User: How can a small protein grip a site made of loops, where greasy side chains mingle with polar groups and exposed backbone? My target is amicyanin from Rhodanobacter.

Target sequence: MKKTMTLPNIRRYGMSCMTACLWLLSATFSVQASTPTQGVDISKMAFRPGDMTVKPGTKVTWTNRDQIPHTVTSKDKGGVLTSQGLDTGDSYSYTFTQPGDYVYFCTVHPFMIGVVHVRK

Starting minibinder: QFTERYKSKDLEFEVEVDEDDKAKFKIKYKDDSVDVELDSTNNEKYFELDGKRFYVAMFRDPNDDKAFRLFVKDLGLKFAITKDKVERKQ

Structure prediction before any mutation:
């Protein structure tokens, strides 16, 4: 009289391997895109570069490297570029979402002119 | 229209801004003084008092229409001036 252990234990291992493959498919969706960025230096009484082309969604950051103050101000009244006074090392950023040409200047030094072309 | 003042041991200044956006600075450093006018056409000026280089500028700020800077480069002094405030900057 020795019938020790029938093997019902096969059921415990057979189902675990098939669920792992579904999780590998989920991992392929996790691509993080960064916001495109561009820099403009304000130095030697000029915007550098003074003429740039970017795609919609680009964040542009102006940084004042001069020892005197500047602004980044739209030429058009009511335009989107409206920095405060930028002292040395200060920055101003704007994210361009609409295609177009954005002409700007320094309100202290009106001969300092720049343009951002936003193109698809 | 507004007036702002600052006074320390060696440096005093007053700025008066009228309704036509003209700014009149009276600046005294030690025994020297100067009167300086800024407007929309002449919005910055460099000058010397007691051999120190001074700079004043006016610009339009969307949050304050009459914002100014006064710098004394040889002393490392920087001031931001708006209505109701004179702030020494780093």
């Amino acid at each position: 009289m020795k019938k020790t252990m029938t093997l019902p234990n096969i059921r415990r291992y057979g189902m675990s391997c098939m669920t792992a493959c579904l999780w590998l498919l989920s991992a392929t969706f996790s691509v993080q895109a960064s916001t495109p960025t561009q820099g403009v230096d304000i130095s030697k009484m000029a915007f550098r570069p003074g003429d740039m082309t970017v795609k919609p969604g680009t964040k542009v950051t102006w940084t004042n490297r001069d020892q005197i103050p500047h602004t980044v101000t739209s030429k058009d009244k009511g335009g989107v570029l409206t920095s405060q006074g930028l002292d040395t090392g200060d920055s101003y950023s704007y994210t361009f979402t609409q295609p177009g040409d954005y002409v700007y200047f320094c309100t202290v030094h009106p001969f300092m002119i720049g343009v951002v072309h936003v193109r698809k | 229209q507004f007036t702002e003042r600052y006074k320390s041991k060696d440096l005093e200044f007053e700025v008066e801004v009228d309704e036509d956006d003209k700014a009149k600075f009276k600046i005294k450093y030690k025994d020297d003084s100067v009167d300086v006018e800024l407007d929309s056409t002449n919005n910055e000026k460099y000058f010397e008092l007691d051999g120190k280089r001074f700079y004043v500028a006016m610009f339009r700020d969307p949050n304050d229409d009459k914002a100014f800077r006064l710098f004394v480069k040889d002393l490392g002094l920087k001031f931001a001036i708006t209505k109701d405030k004179v702030e020494r900057k780093q």

Expert: It must cover the greasy parts while giving buried polar groups partners. Every structure and binding effect here is computed, not measured.

User: Binder Glu44, on a strand, hydrogen-bonds to target His109. Summarise the binding consequence of valine in its place.

Expert: Predicted binding is much weaker, with no reliable pose. Valine is short and nonpolar, so the lost hydrogen bond may be responsible.

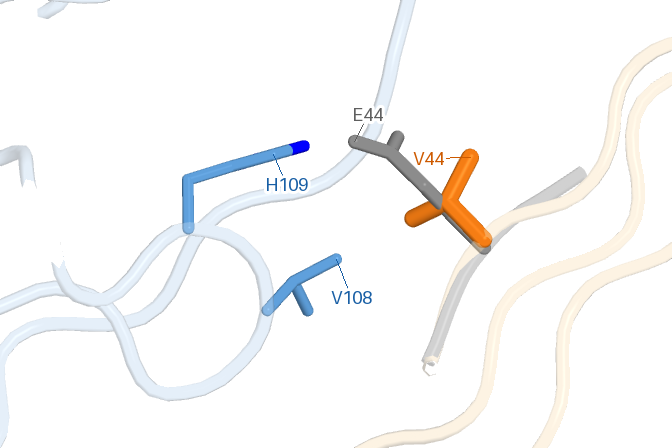
Valine in place of Glu44, overlaid on the earlier pose near target Val108 and His109, with the old side chain gray, the new orange and the target blue. In every panel, a dashed line is a polar contact in that particular model; a bond that most other predictions lack is treated as absent in the text.

User: Assess whether aspartate in place of Asn43, valine in place of Tyr55 and asparagine in place of Arg60 damage binding. Asn43 bonds to the backbone of target Thr107 and Val108, Tyr55 covers target Ile68 and Pro69, and Arg60 grazes Thr107.

Expert: They do; predicted binding suffers badly and the pose is uncertain. Losing a hydrogen-bond donor or an aromatic ring could each contribute.

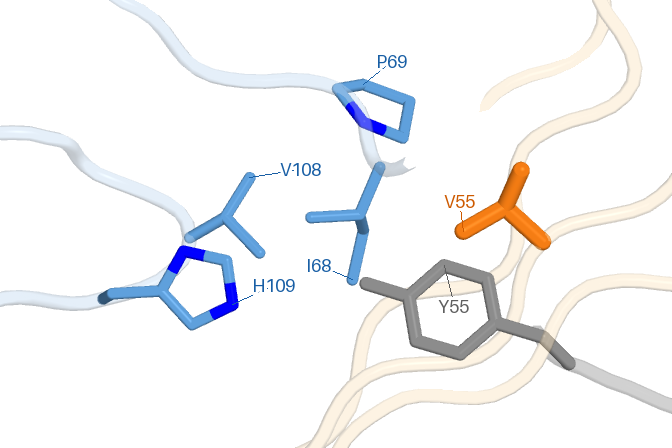
Valine in place of Tyr55, near target Ile68 and Pro69.

User: Should I expect tyrosine in place of Glu44, with glutamine in place of loop residues Pro62 and Asn63, to leave binding intact? Pro62 brushes target Thr82 and Ser83; Asn63 has no lasting contact.

Expert: Expect a change for the worse. No dependable pose emerges, and the three effects cannot be separated.

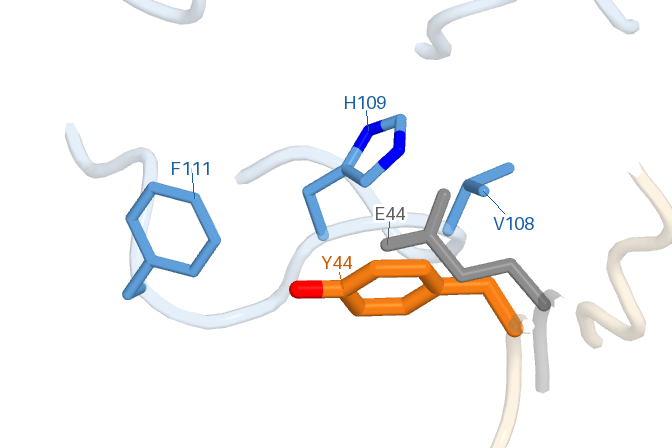
Tyrosine in place of Glu44, near target His109 and Phe111.

User: Summarise the consequence of arginine in place of Glu44, the partner of target His109.

Expert: Predicted binding is about unaltered, so the starting sequence remains the working design. Arginine lies against His109 and hydrogen-bonds to target Val108's backbone, while binder Asn43 stops packing there. Polar reach seems to matter more than charge.

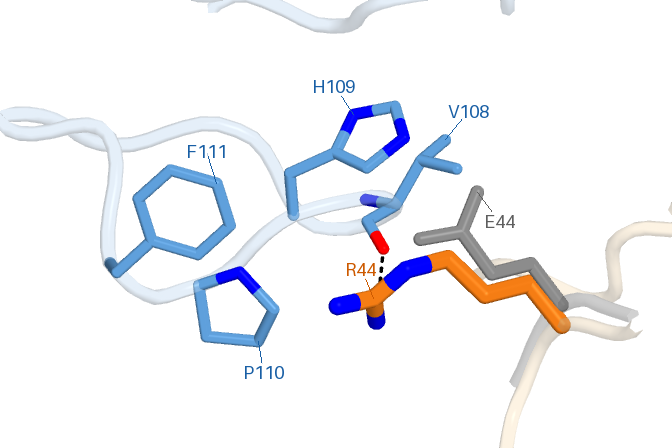
Arginine in place of Glu44, near target Val108 and His109.

User: Assess whether phenylalanine in place of Asn43, the loop residue bonding to target Thr107 and Val108, damages binding.

Expert: It does; predicted binding suffers, without a trustworthy pose. The ring cannot replace the amide's hydrogen bonds, a plausible cause.

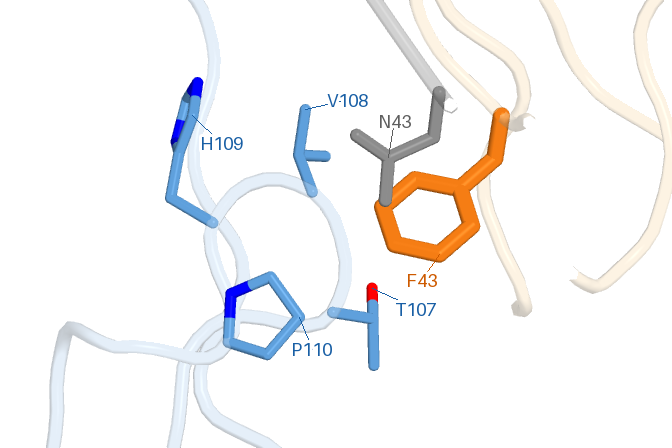
Phenylalanine in place of Asn43, near target Thr107 and Val108.

User: Should I expect phenylalanine in place of Glu44, beside target His109, to change binding?

Expert: Yes, greatly for the worse in the prediction, with no settled pose. Nonpolar bulk apparently cannot substitute for a hydrogen bond here.

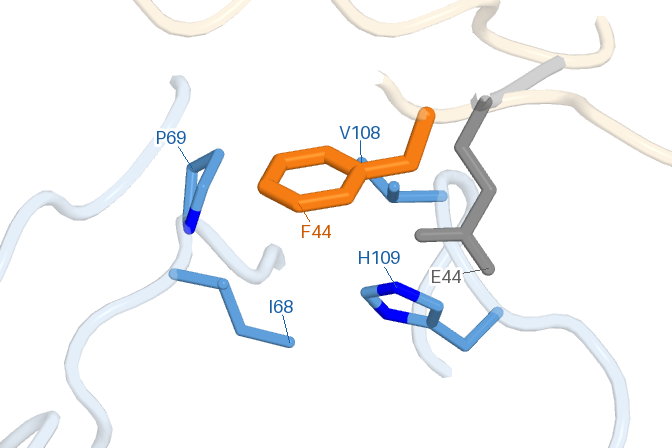
Phenylalanine in place of Glu44, near target Val108 and His109.

User: Summarise valine in place of Met58, methionine in place of Phe59 and glutamate in place of Lys89. Met58 grazes target Val108, Phe59 rests on target Pro69, Thr71, Gly85 and Val108, and Lys89 salt-bridges target Asp87.

Expert: Predicted binding falls sharply and the pose is unresolved. Removing the central ring and putting acid beside acid are both suspects.

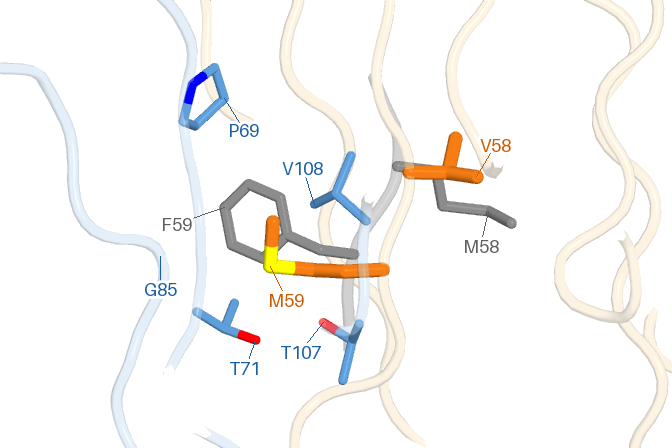
Methionine in place of Phe59 and valine in place of Met58, near target Pro69 and Val108.

User: Assess whether glutamate in place of Asp32, a strand residue without steady target contact, damages binding.

Expert: It doesn't; predicted binding improves, and this becomes the working design. Glutamate makes no steady contact either, so the contacts don't explain the gain.

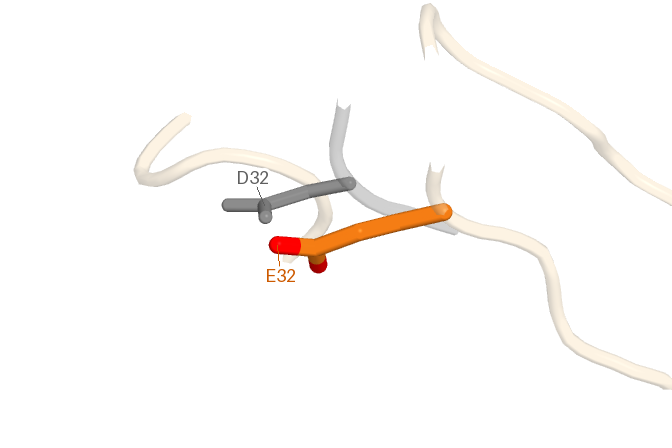
Glutamate in place of Asp32, with no target residue close enough to draw.

User: Should I expect tyrosine in place of Asn43, serine in place of Asp61 and tyrosine in place of Phe71 to leave binding intact? They currently meet target Thr107 and Val108, Gln84 (faintly), and Pro69, respectively.

Expert: Expect weaker binding. Ser61 bonds to target Ser83's backbone and Tyr71 to target Asp87, but Tyr43 loses the Thr107 bond and binder Pro62 loses its packing. The losses may outweigh the gains.

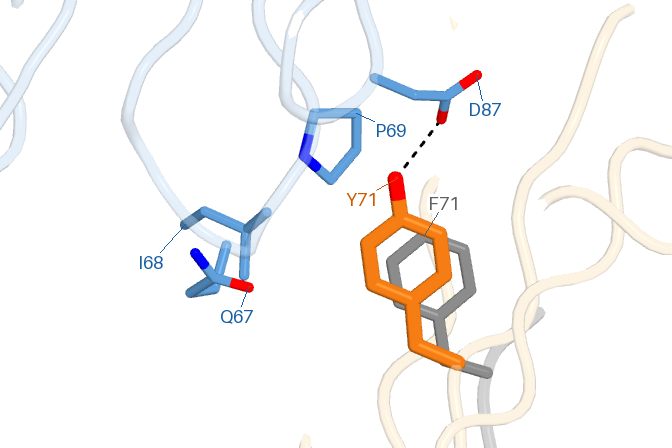
Tyrosine in place of Phe71, near target Pro69 and Asp87.

User: Summarise methionine in place of Tyr55, leucine in place of Phe59 and tyrosine in place of Phe71. These strand residues cover target Ile68, Pro69, Thr71, Gly85 and Val108.

Expert: Predicted binding is much reduced. Tyr71 again bonds to target Asp87, but Met55 loses Ile68, Leu59 loses Thr71 and Gly85, and binder Pro62 loses its packing. Flat rings may cover this surface better.

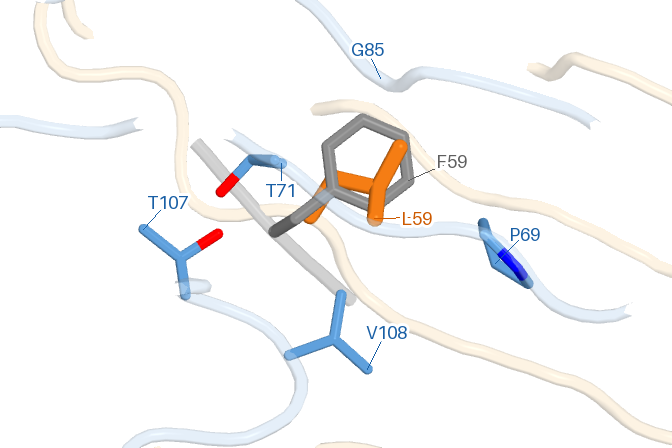
Leucine in place of Phe59, near target Thr71, Gly85 and Val108.

User: Assess whether alanine in place of Pro62, which leans on target Ser83 and Gln84, damages binding.

Expert: It doesn't; predicted binding improves greatly, giving a new working design. Ala62 keeps the Gln84 contact and forms a backbone-to-backbone hydrogen bond with Ser83, probably enabled by the NH that proline lacks. Binder Asn43 shifts its bond from target Thr107 to Val108.

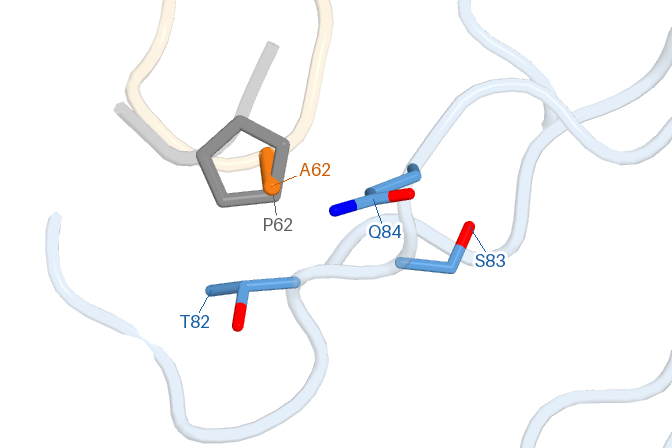
Alanine in place of Pro62, near target Ser83 and Gln84.

User: Should I expect glutamine in place of Glu44, leucine in place of Tyr55 and aspartate in place of Ala57 to change binding? The originals bond to target His109, cover Ile68 and Pro69, and skim Val108, respectively.

Expert: Expect a large drop, with no reliable pose. Glutamine can still hydrogen-bond, so the missing ring or the charge beside greasy Val108 may be responsible, though nothing is isolated.

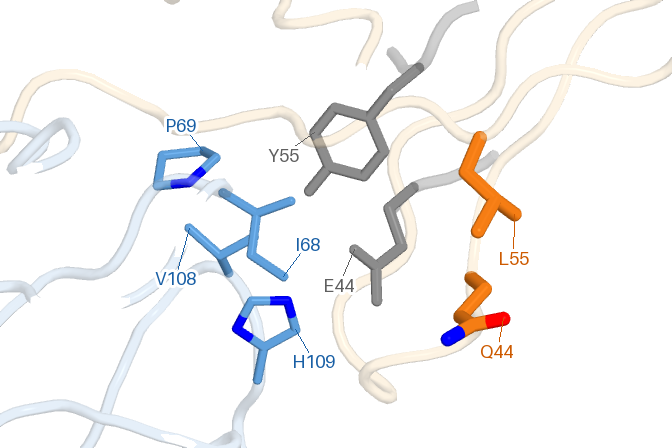
Leucine in place of Tyr55 and glutamine in place of Glu44, overlaid on the earlier pose near target Ile68, Pro69 and His109.

User: Summarise isoleucine in place of Ser40, histidine in place of Asn42 and lysine in place of Arg60. Of these loop residues, only Arg60 steadily touches the target, packing and backbone-bonding at Thr107.

Expert: Predicted binding is enhanced, and all three enter the working design. Lys60 keeps the backbone bond; the other two make no steady contact. Binder Phe59 gains target Pro69, and binder Ala62 gains target Thr82 and Ser83 packing. The loop may seat better, but no single change earns the credit.

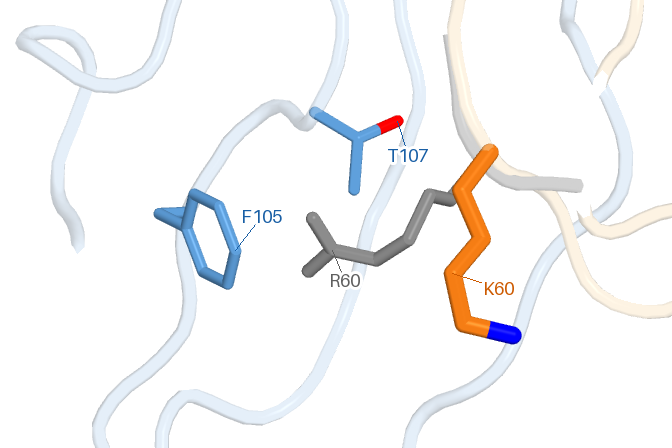
Lysine in place of Arg60, near target Phe105 and Thr107.

User: Assess whether proline in place of Ala62, which touches target Thr82, Ser83 and Gln84, damages binding.

Expert: It does; predicted binding suffers severely. Proline touches all three but loses the backbone bond to Ser83, suggesting that this bond matters more than the packing.

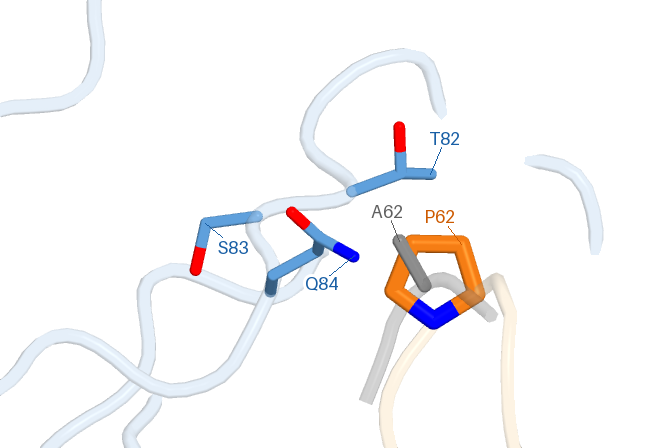
Proline in place of Ala62, near target Thr82, Ser83 and Gln84.

User: Should I expect phenylalanine in place of Tyr46, a strand residue just reaching target Ile68, to leave binding intact?

Expert: Expect it to stay about intact; the working design keeps tyrosine. Phenylalanine packs against Ile68, and the hydroxyl seems dispensable.

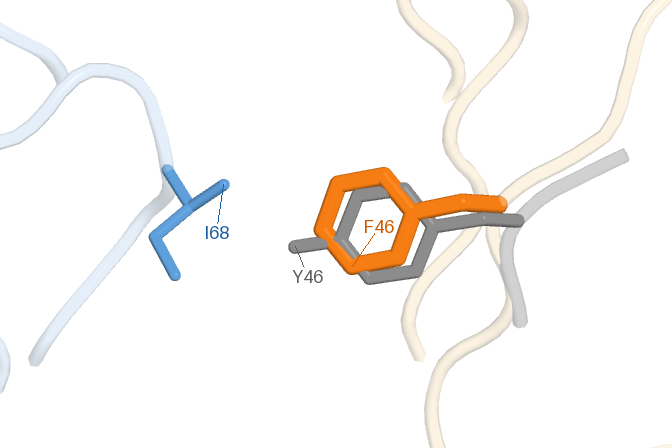
Phenylalanine in place of Tyr46, near target Ile68.

User: Summarise proline in place of Glu44, which still bonds to target His109.

Expert: Predicted binding is far weaker, with no dependable pose. Proline cannot supply that bond and may also distort the strand.

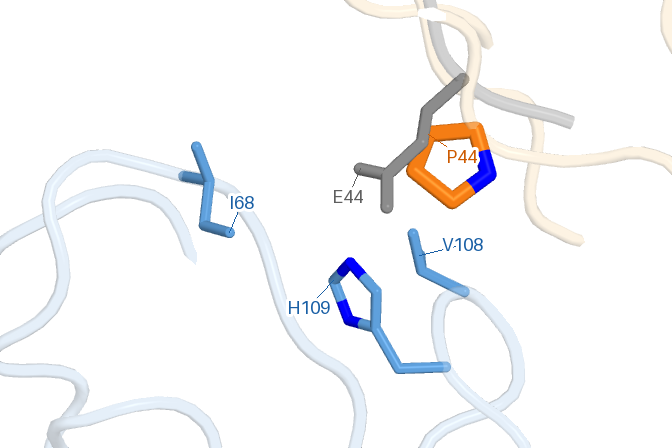
Proline in place of Glu44, near target Val108 and His109.

User: Assess whether arginine in place of Thr3, arginine in place of Lys60 and aspartate in place of Ala62 damage binding. Thr3 has no steady contact; the others backbone-bond to target Thr107 and Ser83.

Expert: They do; predicted binding suffers heavily and the pose is uncertain. Aspartate may fit poorly against the target's loop, but it never appears alone.

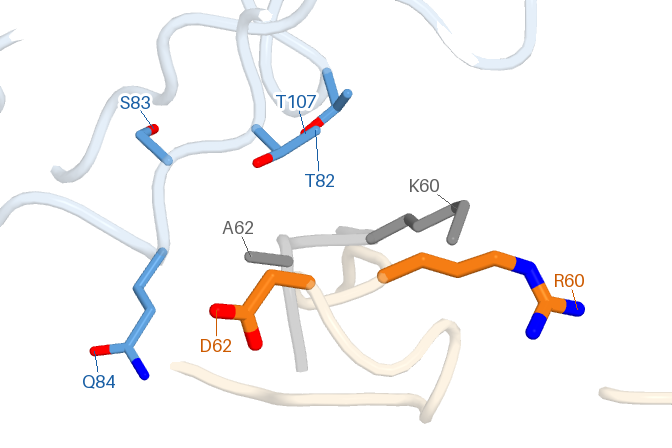
Aspartate in place of Ala62 and arginine in place of Lys60, near target Ser83, Gln84 and Thr107.

User: Which design is best overall, and what does this target want?

Expert: The working design with Glu32, Ile40, His42, Lys60 and Ala62, which has a confidently modelled interface and far better predicted binding than the start.

Final sequence: QFTERYKSKDLEFEVEVDEDDKAKFKIKYKDESVDVELDITHNEKYFELDGKRFYVAMFKDANDDKAFRLFVKDLGLKFAITKDKVERKQ

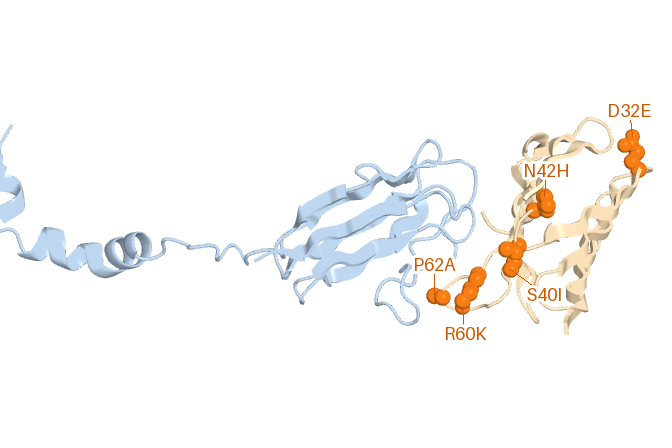
The final complex, target pale blue and binder pale orange, with side chains that differ from the start as orange spheres.

The predictions favor aromatic rings at binder positions 55, 59 and 71, over the patch around target Ile68, Pro69 and Val108, although these positions only changed in combinations. Binder Arg69 and Lys89 supply salt bridges to target Asp87.

They also favor hydrogen bonds to the target's loops: binder Asn43 to Val108's backbone, Lys60's backbone to Thr107, and small Ala62's backbone to Ser83. Position 44 suits a long polar side chain near target His109, with glutamate and arginine comparable.

They disfavor nonpolar residues at 44, aromatic rings at 43 and proline at 62, and less certainly, removing the central rings or placing an acid opposite target Asp87.